# Mutating a nanobody against an ACT domain-containing protein

Our target was an ACT domain-containing protein from Sphingomonadales.

Target sequence, possibly a single domain: MTDRITIEYTPNEGATLRLLGLIERRGFRITAISMAEAAGGRHAALTLDLSARGGARALDTLGLQLRRLSDVQWVGAAPRAQLGRHLGEAA

Starting nanobody, numbered sequentially along the chain: QVQLVETGGGLVQAGGSLRLSCAASGNTSGINRMGWYRQAPGKQRELVAAIDDDGNTLYADSVQGRFTISRDNAKNAVYLQMNSLTPEDTAVYFCNARVDYGRSISGDQQYWGQGTQVTVSS

In silico complex, binder last:
Amino acid sequence: MTDRITIEYTPNEGATLRLLGLIERRGFRITAISMAEAAGGRHAALTLDLSARGGARALDTLGLQLRRLSDVQWVGAAPRAQLGRHLGEAA
Amino acid sequence: QVQLVETGGGLVQAGGSLRLSCAASGNTSGINRMGWYRQAPGKQRELVAAIDDDGNTLYADSVQGRFTISRDNAKNAVYLQMNSLTPEDTAVYFCNARVDYGRSISGDQQYWGQGTQVTVSS
Repeated sequence: MTDRITIEYTPNEGATLRLLGLIERRGFRITAISMAEAAGGRHAALTLDLSARGGARALDTLGLQLRRLSDVQWVGAAPRAQLGRHLGEAA
Repeated sequence: QVQLVETGGGLVQAGGSLRLSCAASGNTSGINRMGWYRQAPGKQRELVAAIDDDGNTLYADSVQGRFTISRDNAKNAVYLQMNSLTPEDTAVYFCNARVDYGRSISGDQQYWGQGTQVTVSS
């Protein structure tokens, strides 16, 4: 099962790595990453696909920890109903 | 549940203008930000503009100065005025709404419209 989260943050030096590091330290496997900046580089949105870790409570705990970071402005998630990959799962 | 309905898309000549509208209905009391995303063929969906409850706005760099987002809180509606359009603005434009359910991020916290096509010809 894959969850998708979006983190909006101020992309100060090192901020993206701090976000990714926190997510991995909490035991989530990152399976897809995309990033886009806005506002002349003062805003960024990082969208991640995460392997399931233990349902809604584990994801909520991650979200609270991300929100405590001073660079983070918003965190939201929308769980997927099924696997999104067709061929990659067989490999 | 929140439903979003976009209107105002269409075909326009380069240098022209369009105004997109999005109306929110359903359980709208939790919405704290509305905005527009777009997706061109072969590209990922990207933020265009957003506006929060305080009136703070956020624009993609590619549209800064050309597009203006505004919000009518009495109707739970958001508008995107698009000026000086170029063929690079051709995309499906999606309305987006965010809700804040307190400390939870495990459920749906975003809602999307079905999209409206904007085509800018040279």

All structures and binding effects described here were computed, not measured.

## R103D + I105L

We began in the binder's CDR3. The starting design had no reliable pose, so neither old residue had assignable contacts. Introduced into the binder, R103D + I105L lowered the predicted affinity. The mutant had no reliable pose either, so contacts could not explain the drop. The starting sequence remained our working design.

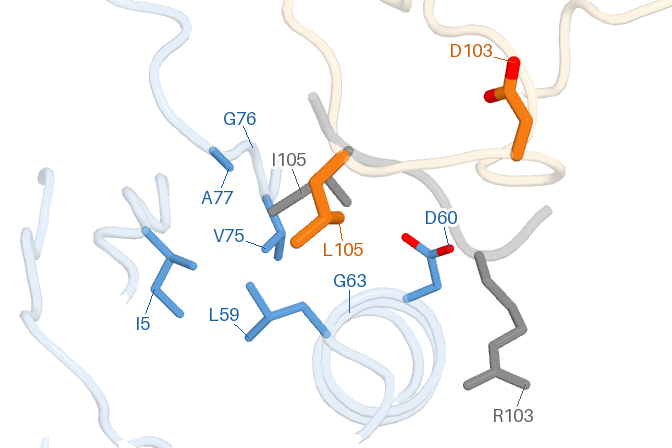
R103D + I105L near target I5, L59, D60 and A77, with the old binder laid onto the new pose; old side chains are gray, new ones orange and target residues blue. Each close-up shows one of several predicted models, with close polar atoms joined by dashes; the text follows the consensus of the predictions, so the two can differ.

## R103Y + Q110H

This mutant put rings at two CDR3 positions, again with no established contacts. With R103Y + Q110H, the binder was predicted to hold the target more tightly. A defined pose emerged: H110 hydrogen-bonded to target E8 and rested against target W74, while Y103 only grazed target D60. Histidine plausibly suited a strand surface offering both an acid and an aromatic ring, although neither mutation was tested alone. Both entered the working design.

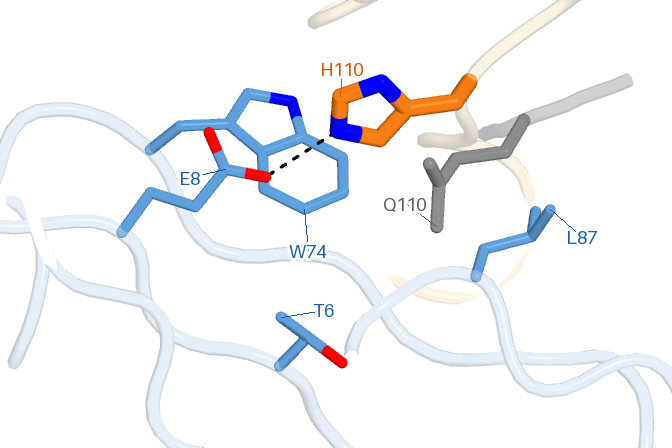
Q110H with target T6, E8, W74 and L87.

## D108A + H110R

In CDR3, D108 formed a salt bridge with target R67, and H110 engaged target E8 and W74. The prediction classed D108A + H110R as strongly affinity-reducing. No dependable pose remained. Arginine may have fitted poorly where the compact ring had been, and alanine offered no polar side chain. We kept the working design.

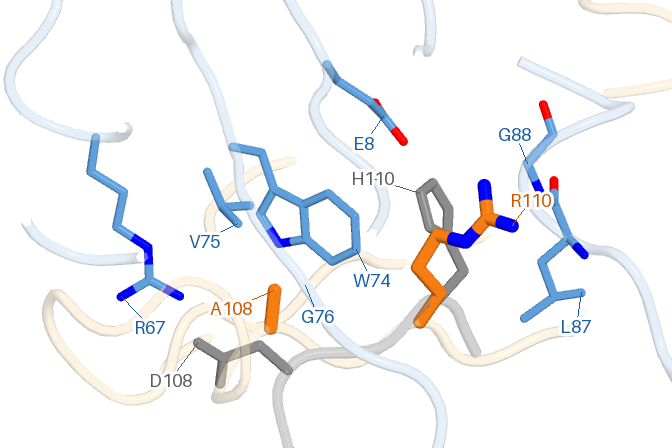
D108A + H110R laid onto the earlier pose, near target E8, R67 and W74.

## N32I + I105V

N32 in CDR1 only brushed target W74. I105 in CDR3 nestled against target L59, G63, V75 and G76, its backbone hydrogen-bonding to D60 and A77. Together, N32I + I105V gave a severely compromised predicted affinity. The binder could no longer be placed reliably. The shorter valine may have underfilled the space between helix and strand, though N32I could also have contributed.

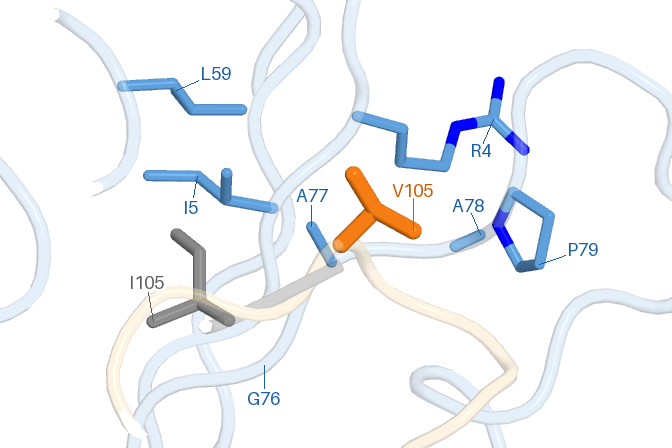
I105V laid onto the earlier pose, near target I5, L59, G76 and A77.

## R33Q + R98K

R33 in CDR1 and R98 in CDR3 both formed salt bridges with target E8, and R98 also lay against target W74. Carrying R33Q + R98K, the binder was expected to bind far more loosely. Its pose became uncertain. Glutamine removed a charge, while lysine kept one but lacked arginine's flat guanidinium group, so either could have weakened the hold around E8.

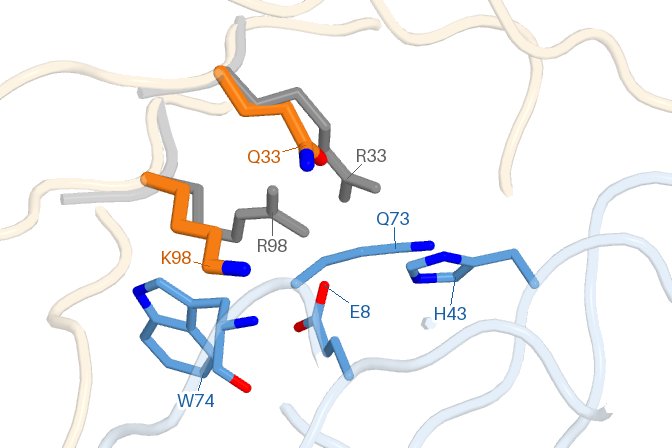
R33Q + R98K laid onto the earlier pose, near target E8, H43, Q73 and W74.

## D100I + Q109H

Back in CDR3, D100 leaned on target W74, and Q109 lightly touched target W74 and A77. This mutant was computed to be strongly affinity-reducing. It yielded no trustworthy contacts. A branched, nonpolar isoleucine may have sat badly in place of an acid, but its effect could not be separated from the histidine's.

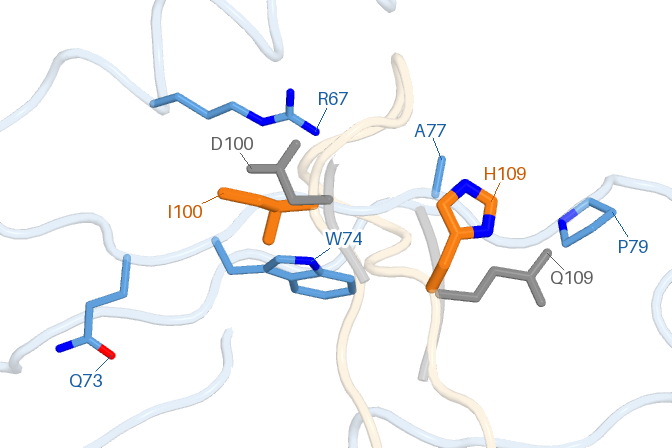
D100I + Q109H laid onto the earlier pose, near target R67, W74 and A77.

## Y103F + S106L

Both CDR3 residues skimmed target D60, and S106 also skimmed target A77. Once introduced, Y103F + S106L left the modelled affinity much lower. No convincing pose was found. Each mutation removed a hydroxyl near an acidic residue, which may have mattered, but such light contacts did not explain so large a loss.

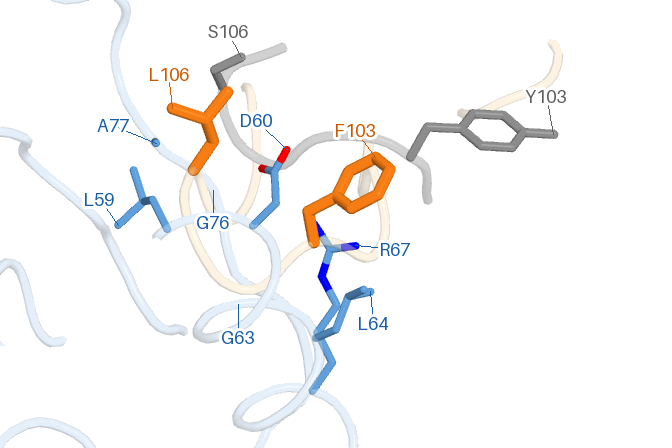
Y103F + S106L laid onto the earlier pose, near target D60, L64 and A77.

## Y103G + S104A

Next came two CDR3 neighbors, each in marginal contact with target D60. With Y103G + S104A, predicted binding was far looser. The mutant's placement was unreliable. The loop may have needed tyrosine's ring and hydroxyl to hold its shape, though the contacts alone gave no clear answer.

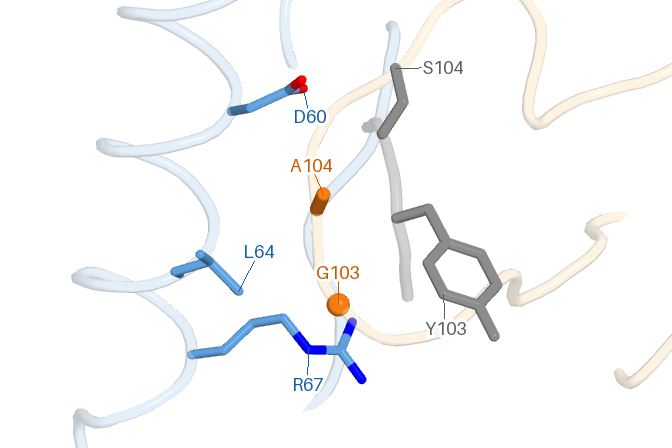
Y103G + S104A with target D60, L64 and R67.

## Y103S + D108Y

This mutant shrank binder Y103, which grazed target D60, and enlarged binder D108, the partner of target R67. The prediction ranked it as strongly affinity-reducing. Again there was no settled pose. Tyrosine may have been too bulky at 108, or the loop may have missed its tyrosine at 103.

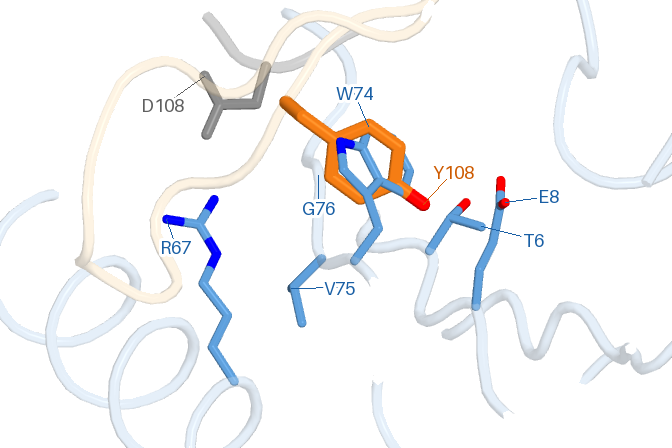
D108Y laid onto the earlier pose, near target R67, W74, V75 and G76.

## R98L + I105L

Binder R98 engaged target E8 and W74, while binder I105 sat among target L59, G63, V75 and G76. Together, R98L + I105L sharply reduced the predicted affinity. The pose was lost. Leucine at 98 could not form a salt bridge, and its different branching may have fitted poorly at 105. The working design still carried only R103Y + Q110H.

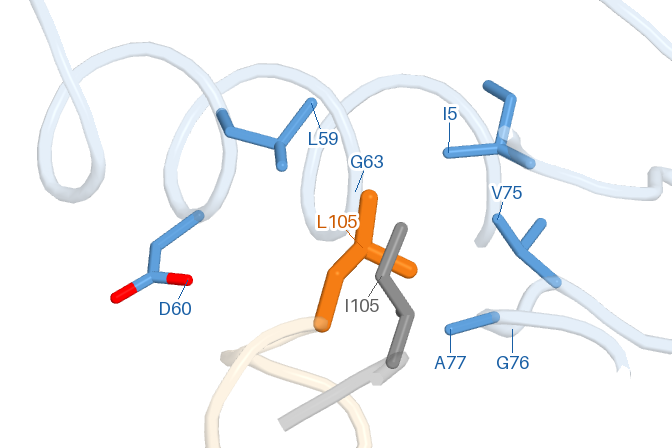
I105L with target I5, L59, G63, V75 and G76.

## D53S + D108N

Here two acids became neutral: D53 in CDR2, which had no persistent target contact, and D108 in CDR3, which paired with target R67. With D53S + D108N, the binder was predicted to bind far more tightly.

N108 gave up the salt bridge, settled against target W74 and hydrogen-bonded to the backbone of target V75, while its own backbone bonded to that of target A77. Binder D100 now paired with R67, and binder R45 lost its contact with target A90. An amide can donate a hydrogen bond where a carboxylate cannot, which probably suited this strand. S53 made no lasting contact, though an indirect contribution remained possible. Both mutations were carried forward.

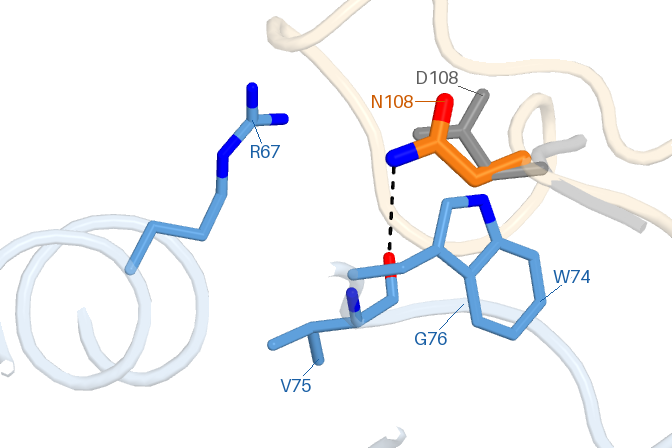
D108N with target R67, W74, V75 and G76.

## R98K + Q109W

Binder R98 still paired with target E8 and lay against W74, while binder Q109 only brushed target W74 and A77. The calculation classed R98K + Q109W as strongly affinity-reducing. No reliable interface remained. Lysine at 98 had now appeared in two predicted losses, suggesting that charge alone was insufficient, although the bulky tryptophan could also have been responsible here.

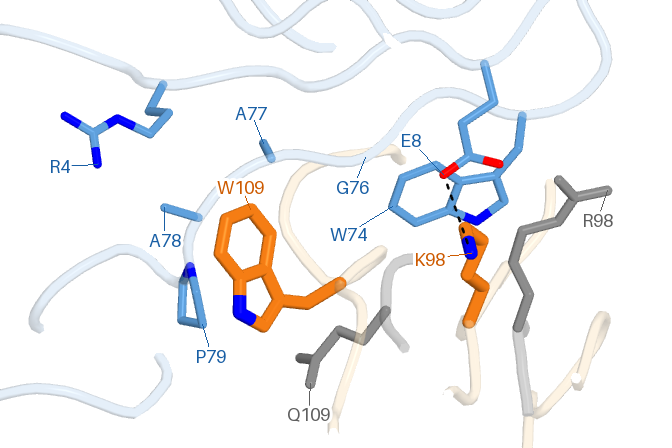
R98K + Q109W with target E8, W74, A77 and P79.

## D100P + G102L

In CDR3, D100 bridged to target R67 and leaned on target W74, and G102 grazed target L64 and R67. Introduced into the binder, D100P + G102L severely compromised the computed affinity. The mutant could not be positioned with confidence. Proline removed the acid, and both mutations restricted the backbone, so the loop may have lost its shape along with its salt bridge.

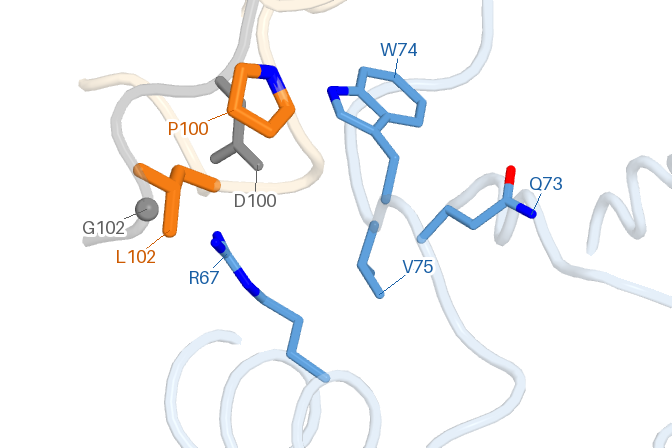
D100P + G102L laid onto the earlier pose, near target R67, Q73 and W74.

## D52T + D100E

D52 in CDR2 had no lasting target contact, while D100 in CDR3 touched target R67 and W74. Carrying D52T + D100E, the binder was expected to bind more tightly.

E100 kept the salt bridge and now lay along R67 instead of W74. Elsewhere, binder N32 gained a hydrogen bond to the backbone of target Q73, and binder I105 came to rest against target D60. Unlike isoleucine or proline, glutamate preserved the charge, and its extra length may have eased the reach to the helix. T52 made no steady contact, but its share was not isolated. Both mutations joined the working design.

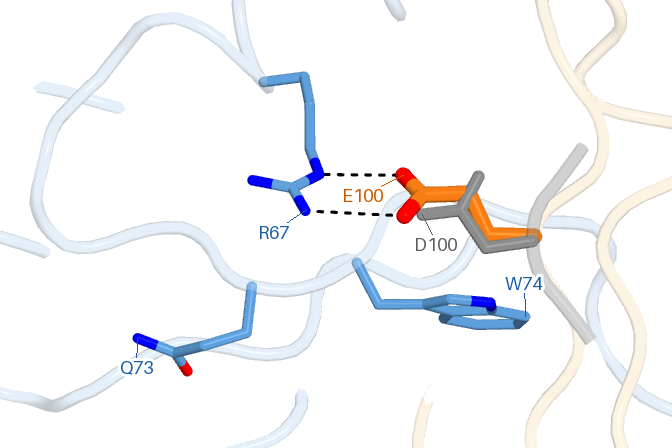
D100E with target R67, Q73 and W74.

## N108D + H110Q

This mutant restored two starting CDR3 residues. N108 hydrogen-bonded to target V75 and A77, H110 to target E8, and both touched target W74. The prediction classed N108D + H110Q as strongly affinity-reducing. The pose became undefined, plausibly because aspartate could not donate a hydrogen bond to V75 and glutamine had no ring to set against W74.

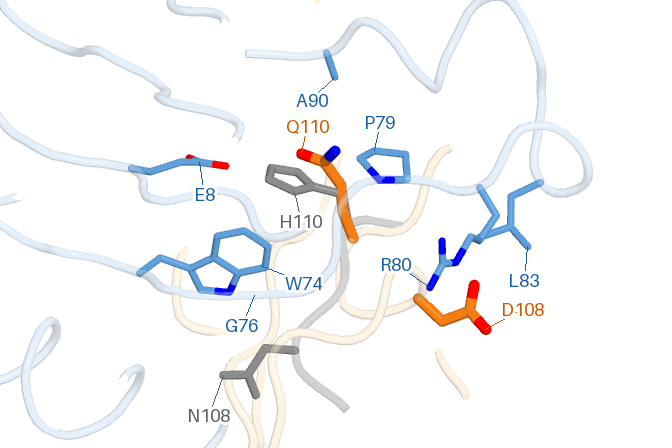
N108D + H110Q laid onto the earlier pose, near target E8, W74 and G76.

## R33N + R98L

Binder R33 and R98 shared target E8 as their salt-bridge partner, with R98 also resting on target W74. With R33N + R98L, modelled binding was far looser. No credible pose survived. Removing both positive charges probably left E8 poorly compensated, and the working design stood unchanged.

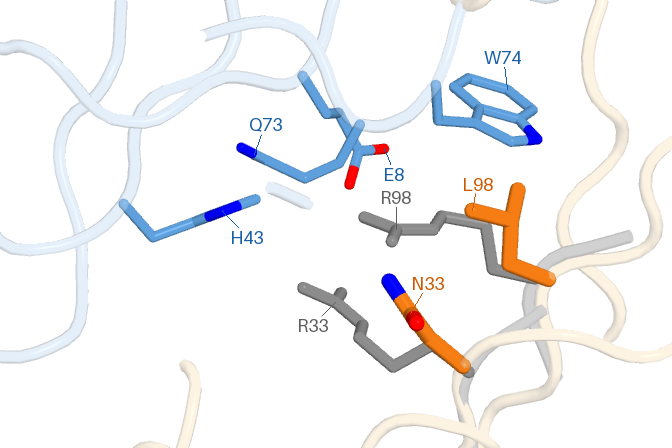
R33N + R98L laid onto the earlier pose, near target E8, H43, Q73 and W74.

## D52T + D53S + D100E + R103Y + D108N + Q110H

The best design carried these six mutations. It was predicted to bind far better than the start, through a confidently modelled interface.

Final sequence: QVQLVETGGGLVQAGGSLRLSCAASGNTSGINRMGWYRQAPGKQRELVAAITSDGNTLYADSVQGRFTISRDNAKNAVYLQMNSLTPEDTAVYFCNARVEYGYSISGNQHYWGQGTQVTVSS

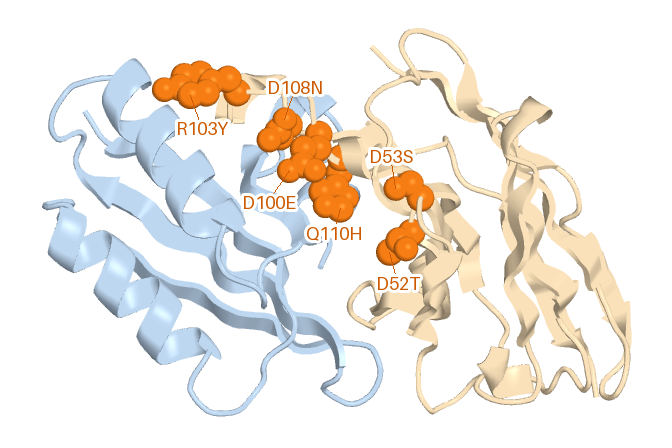
The final complex, with the target pale blue, the binder pale orange and side chains that differ from the start as orange spheres.

The predictions favored a binder that surrounded target E8 and W74, with arginines at 33 and 98 and a histidine at 110. They favored isoleucine at 105, between the target's helix and strand, a neutral amide at 108 to bond with that strand's backbone, and an acid at 100, preferably glutamate, facing target R67. Tyrosine was favored at 103, where it finally rested on target L64.

Untested positions extended the interface: binder R45 and W112 met target L87, binder D61 paired with target R42, and binder L47 and L58 covered target A38, A39 and H43.

The predictions disfavored replacing those arginines, even with lysine at 98, swapping I105 for valine or leucine, and adding bulk at 102, 106 or 109. Because every mutant carried two mutations, each single-position preference remained an inference.